The target is an acyl-CoA thioesterase from Actinomycetota.

Target sequence: MLTQLPRTPRDTRGASRMAFAHTIRARYGEVDMQGVVFNAHWLTYFDDCATRFFDWLGFAPKETFVSGGGFDFMLVKALVEWKGSAGFDDEIRIDVAPARIGNSSFDLQYSSSVDGRPACDARVTYVLIEPGTSRSREIPAELRSKLEGSRPRAT

Starting minibinder: PRRFRVHPSGLARPLTVTVPEADLSYRTIVFRFRYDEIPSGSLPLDRNSSIFVMLRFSPDGRRVVAVEAFVADADGELHRLPATVEQ

Backbone model:
């Protein structure tokens, strides 16, 4: 078992390589008068999670999302299921995994929970773009490899 | 695929949302329109603005039962827009 793991030196993320999660605390201004997070504000949470996910993969925002050699990504579609709610000061755990990897586009699956209870799940489609433009580009080999390595096993 | 014309308040022309057949099994579908994709109108937008259009479907996927639109500013703050949909 252990000898089948990738042999990357000093890689402390070997145990977490199969899953990525990010935690967001719901802020006062993000909830409605009923005390729950606005439905559409979840899209902002997913955008933040995508940025953290790429950083975790080794693509730091300040070095990656720059003109002249980097890449950026743009949300173009989201397929959403509202399973529960999150309230003020809740700690929202969002698990992130690639679900589909195309030539210039990819899907991330988001599974969110509050205290283990499902909240909002989404499959979000992104297009890779040249930074500062709307022009799509192919997923570079390094990014593709990292996305494939983060995919859940097919069932 | 199905097409929907969405009319957010403050735009002179509707936004067209095309939903592939494979996506019609979902209850909620969201599309993003960037500033350069948004028709002009009375809505105060800048180059950092985006509009999200959210369609919610009946359980059988045959009808749109709700439409919402939101303006997102550069700081990620969302502002709801009244909207209607032609179906």
């Amino acid at each position: 078992m252990l000898t089948q793991l990738p042999r990357t030196p000093r890689d402390t993320r070997g145990a977490s390589r199969m899953a990525f999660a990010h935690t967001i605390r719901a802020r006062y201004g993000e909830v409605d008068m009923q005390g729950v997070v606005f439905n559409a504000h979840w899209l902002t949470y997913f955008d933040d999670c995508a940025t953290r996910f790429f950083d975790w993969l080794g693509f730091a925002p300040k070095e990656t999302f720059v003109s002249g050699g980097g890449f950026d990504f743009m949300l173009v579609k989201a397929l959403v299921e509202w399973k529960g709610s999150a309230g003020f000061d809740d700690e929202i755990r969002i698990d992130v995994a690639p679900a589909r990897i195309g030539n210039s586009s990819f899907d991330l699956q988001y599974s969110s929970s509050v205290d283990g209870r499902p909240a909002c799940d989404a499959r979000v489609t992104y297009v890779l773009i040249e930074p500062g433009t709307s022009r799509s580009r192919e997923i570079p080999a390094e990014l593709r490899s990292k996305l494939e390595g983060s995919r859940p096993r097919a069932t | 695929p199905r097409r929907f014309r969405v009319h957010p308040s403050g735009l002179a022309r509707p936004l067209t949302v095309t939903v592939p057949e494979a996506d019609l099994s979902y209850r909620t579908i969201v599309f993003r329109f960037r500033y350069d994709e948004i028709p002009s109108g009375s809505l105060p937008l800048d180059r950092n603005s985006s509009i999200f259009v959210m369609l919610r479907f009946s359980p059988d996927g045959r009808r749109v039962v709700a439409v919402e639109a939101f303006v997102a500013d550069a700081d990620g703050e969302l502002h709801r827009l009244p909207a209607t949909v032609e179906q």

All structures and outcomes described here come from computation, and none was measured in an experiment.

What does T28->W do to the binder? The design ranks about the same, so the change is dropped. Tryptophan keeps this strand residue's backbone hydrogen bond to target V80, while side-chain packing shifts from V80 to target W82. The larger ring appears to trade one contact for another.

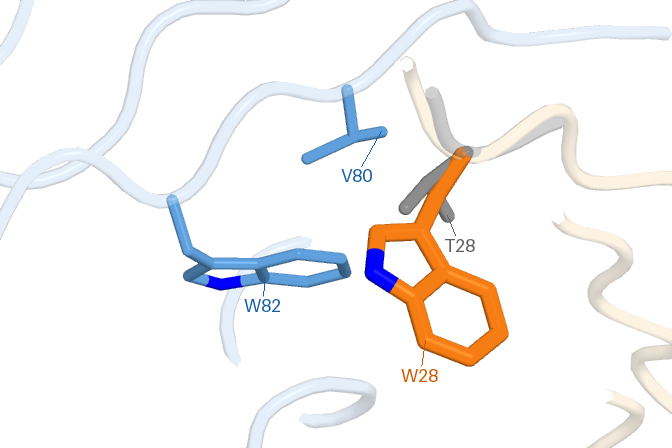
T28->W beside target V80 and W82, with the old side chain gray, the new one orange and target residues blue. Dashes in these pictures mark polar contacts in a single prediction; the text counts only contacts that most of the models share.

How does L78->F fare, on another binder strand? The modelled interface improves, and this becomes the working design. Leucine lies against A40 and H41 of a target helix, whereas phenylalanine rests on A40. A flat ring may cover the small alanine better, though the contacts alone do not explain the gain.

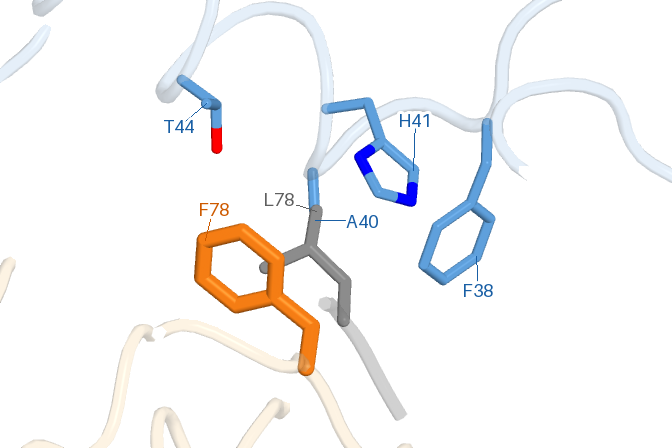
L78->F with target F38, A40, H41 and T44.

What happens with R27->P in a binder loop? Predicted affinity is higher, and the proline is carried forward. Arginine only grazes target V80 and E81, but proline settles against E81. Its rigid ring may also steady the turn into the strand that pairs with the target.

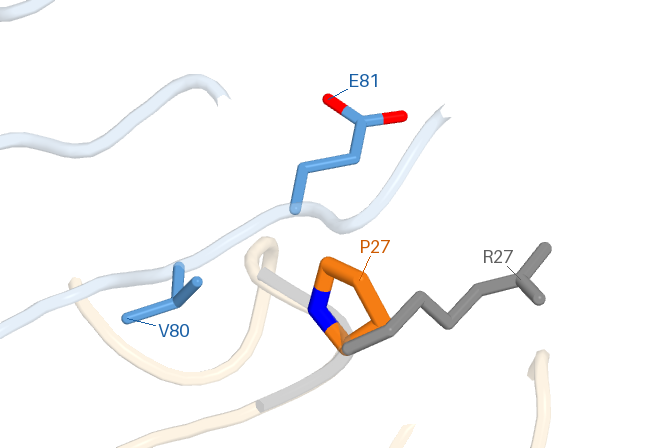
R27->P near target V80 and E81.

What comes of I29->T, within that strand? It is predicted to diminish binding sharply. Threonine still meets target L79 and also touches K77, but binder R32 loses its packing on target V76, and binder R34 a hydrogen bond to target S134. A smaller, polar side chain is probably a poor partner for the greasy L79.

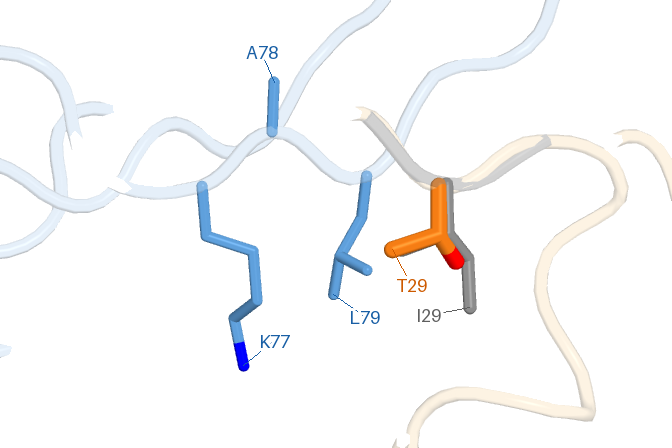
I29->T with target K77, A78 and L79.

How about V19->A? The design ranks far worse, with no reliable placement on the target. This strand valine has no lasting target contact, so the interface offers no explanation. It may instead support the binder's own fold.

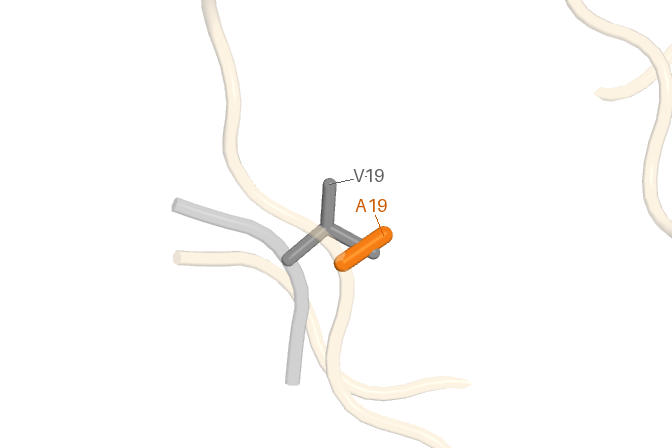
V19->A, with no target residue close enough to be drawn.

What is the effect of F52->Y? Predicted affinity hardly moves, and the working design keeps phenylalanine. Either ring reaches from its binder strand to L43 on the target helix, and the added hydroxyl finds no hydrogen-bond partner on the target.

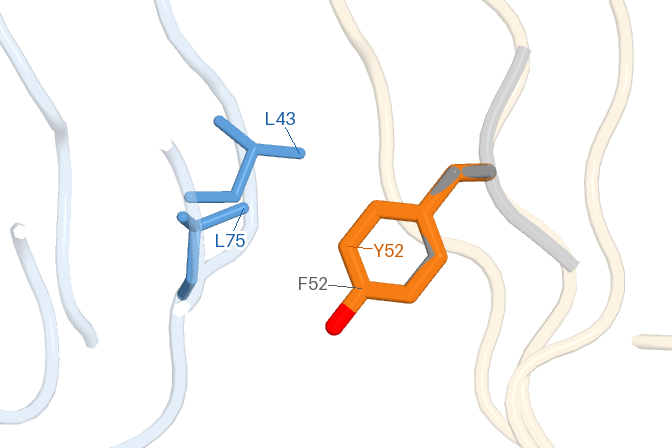
F52->Y near target L43 and L75.

Where does D23->P, in the binder's helix, lead? It is expected to hurt badly. Aspartate forms a salt bridge with target K77 and lies against L79, while the proline variant has no trustworthy bound arrangement. Proline removes the charge and could also distort the helix.

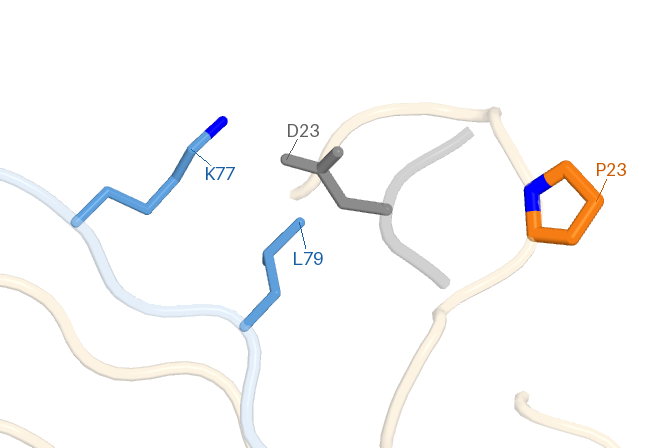
D23->P laid onto the earlier design's pose, with target K77 and L79.

And D23->R? Predicted affinity is much lower, and the binder's position is again uncertain. Arginine suits a helix, but it replaces the negative partner of target K77 with a positive one. Loss of the salt bridge is a plausible cause common to both substitutions.

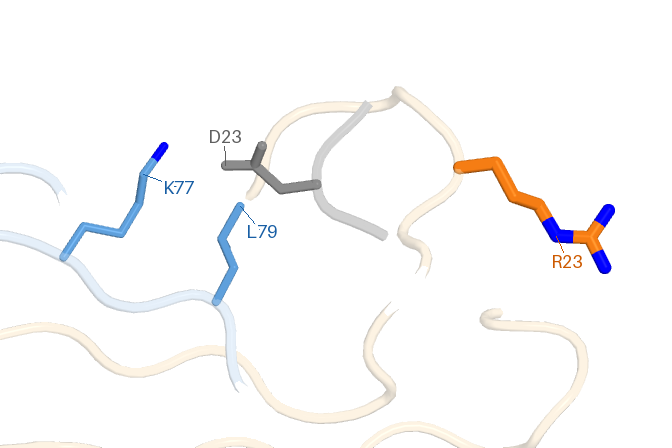
D23->R laid onto the earlier design's pose, with target K77 and L79.

What does I29->W bring? The modelled interface deteriorates severely. Isoleucine's packing on target L79 gives way to a complex that cannot be modelled with confidence. Taken with the threonine result, this suggests that the site needs both a nonpolar side chain and a moderate size.

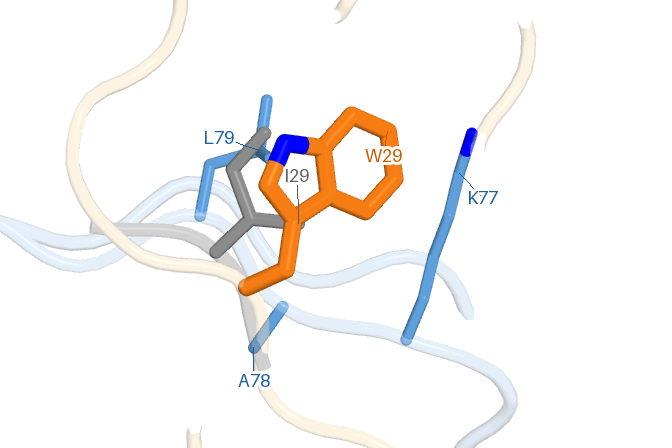
I29->W with target K77, A78 and L79.

How does the binder respond to D23->F? It ranks far worse and finds no dependable pose. A phenyl ring could in principle cover target L79, but it cannot pair with the charge on K77. Hydrophobic bulk seems to be no substitute for aspartate.

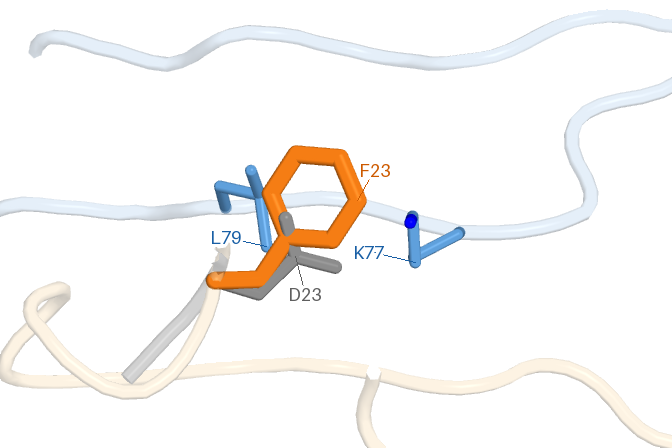
D23->F laid onto the earlier design's pose, with target K77 and L79.

What follows from F52->E? The ranking is essentially unchanged, and the change is set aside. Glutamate still touches target L43. Meanwhile, binder R32 gives up packing on target M74 and V76 and gains a salt bridge to D47, shifts that may offset each other. Position 52 apparently does not need a ring.

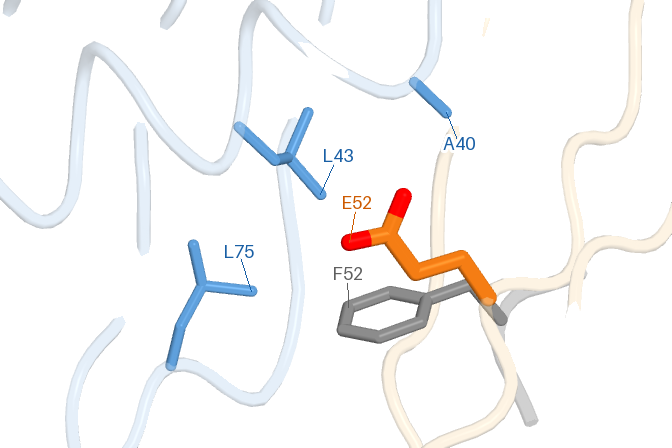
F52->E with target A40, L43 and L75.

What about F52->W? This is predicted to diminish binding greatly. Tryptophan reaches target L75 as well as L43, but binder R32 loses both its backbone hydrogen bond and its packing with target V76. Since tyrosine and glutamate are tolerated, the likely problem is bulk that disturbs the strand pairing.

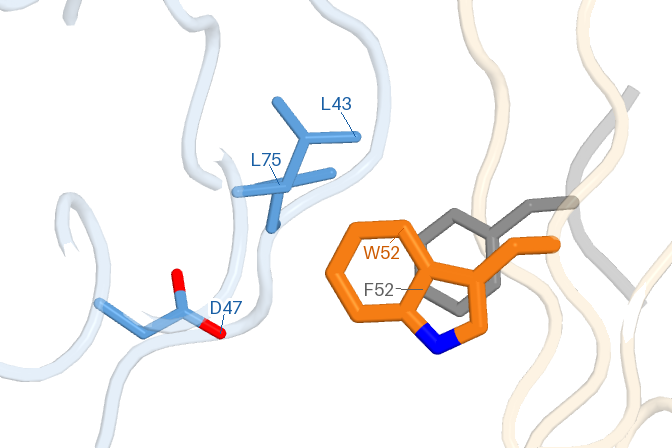
F52->W with target L43, D47 and L75.

How does A72->R turn out? It is predicted to boost binding and joins the working design. Alanine makes no steady contact from this binder strand, whereas arginine reaches D47 on the target helix and forms a salt bridge. That charge pairing probably accounts for the gain, though binder Y26 also picks up contact with target V80.

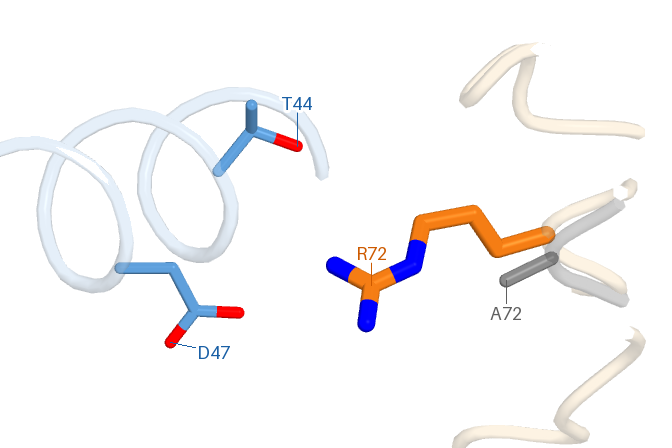
A72->R with target T44 and D47.

What does V30->T do in the pairing strand? The design ranks worse. The backbone hydrogen bond to target A78 survives, and binder T28 even gains a hydrogen bond to target W82, so the contacts do not explain the decline. Threonine resembles valine in shape, but its hydroxyl may be costly to bury in these nonpolar surroundings.

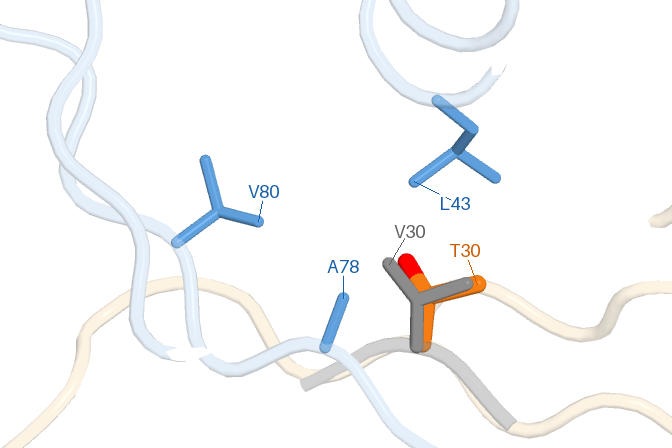
V30->T with target L43, A78 and V80.

What is the result of D23->V? It is expected to hurt heavily, and no convincing complex emerges. Valine is close to aspartate in size, yet cannot form the salt bridge to target K77. With such different replacements all faring alike, the missing negative charge is the simplest explanation.

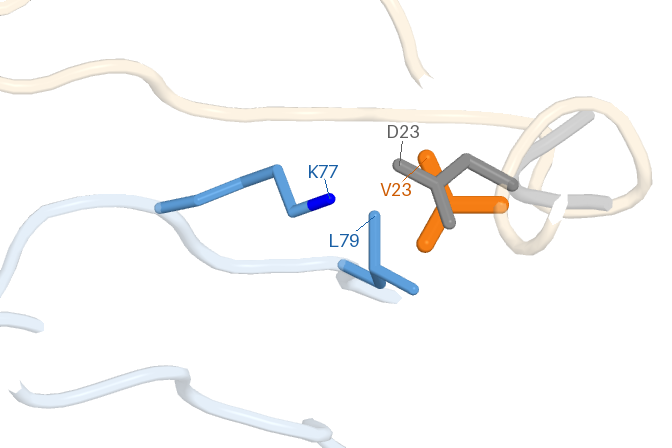
D23->V laid onto the earlier design's pose, with target K77 and L79.

How does D36->S, in a binder loop, compare? Predicted affinity stays about level, so aspartate remains. Neither side chain holds a steady contact with the target, which suggests that this charge, unlike that of binder D23, matters little to the interface.

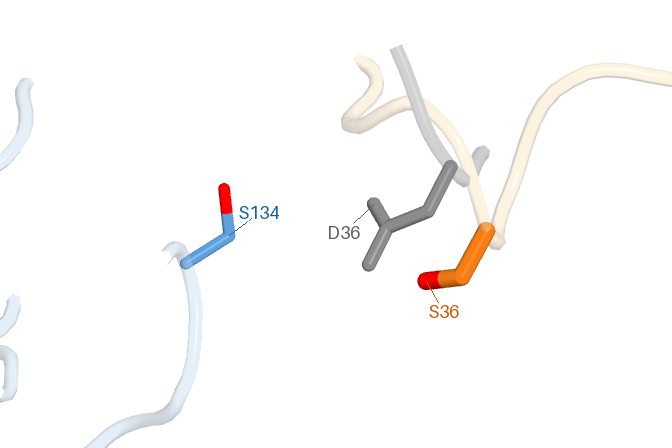
D36->S near target S134.

What happens after R32->W? The modelled interface deteriorates markedly. Tryptophan keeps the backbone hydrogen bond to target V76 and the packing on L75 and V76, but exchanges M74 for L43. Binder Y26 and R34 also lose contact with target V80 and S134, respectively. A rigid, bulky ring may fit less well than a flexible arginine, whose charge could also suit the nearby target D47.

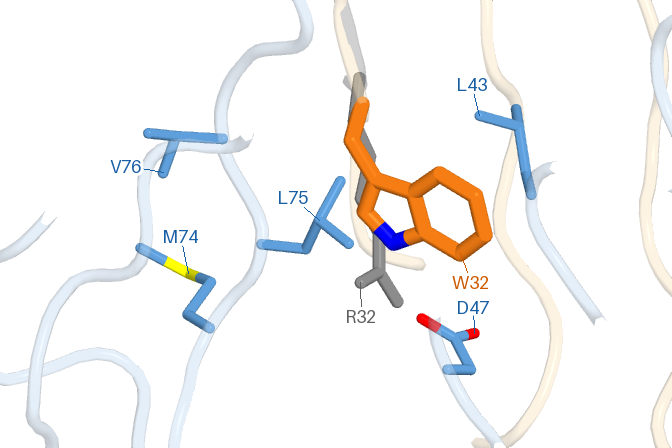
R32->W with target L43, D47, M74, L75 and V76.

Where does Y26->D leave the design? Predicted affinity is far lower. From its binder loop, tyrosine covers target L79 and V80, while aspartate keeps no lasting contact with the target. A short, charged side chain is probably unable to shield that hydrophobic patch.

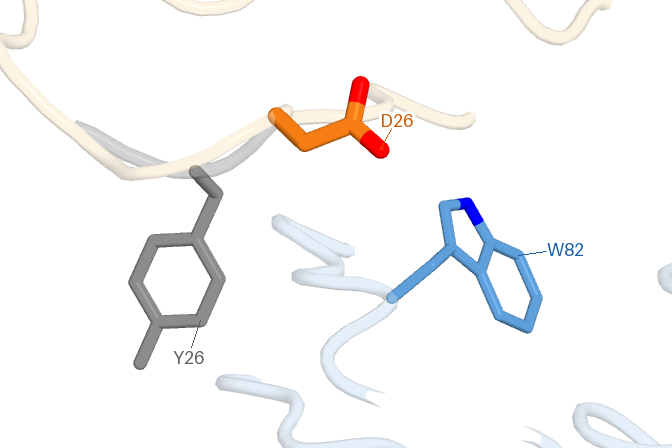
Y26->D near target W82, with the old binder laid onto the new pose.

The best design carries R27->P/A72->R/L78->F. It ranks far better than the starting binder, and its interface is predicted with confidence.

Final sequence: PRRFRVHPSGLARPLTVTVPEADLSYPTIVFRFRYDEIPSGSLPLDRNSSIFVMLRFSPDGRRVVAVEAFVRDADGEFHRLPATVEQ

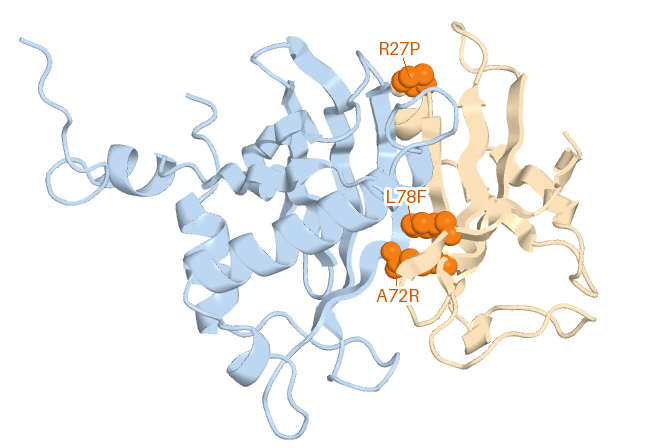
The whole final complex, with the target pale blue, the binder pale orange and side chains that differ from the start as orange spheres.

The predictions favor a binder that lays a strand alongside the target's, with backbone hydrogen bonds from binder T28, V30 and R32 to target V80, A78 and V76. Around that pairing, they favor aspartate at binder position 23 facing target K77, tyrosine at 26 over L79 and V80, and proline at 27 against E81. Within the binder strand, they prefer midsized nonpolar residues at 29 and 30, and a flexible arginine at 32 along target M74 to V76.

Against the target helix, the models favor phenylalanine at binder position 78 by A40 and H41, and arginine at 72 to pair with D47. Binder position 52, facing target L43, accepts phenylalanine, tyrosine or glutamate, and there is also some latitude in the side chains at 28 and 36.

The changes predicted to be costly in the binder are removing the charge at 23, putting polar replacements at 26, 29 or 30, and placing tryptophan at 29, 32 or 52. Valine at 19 is also worth keeping, even though it has no steady contact with the target.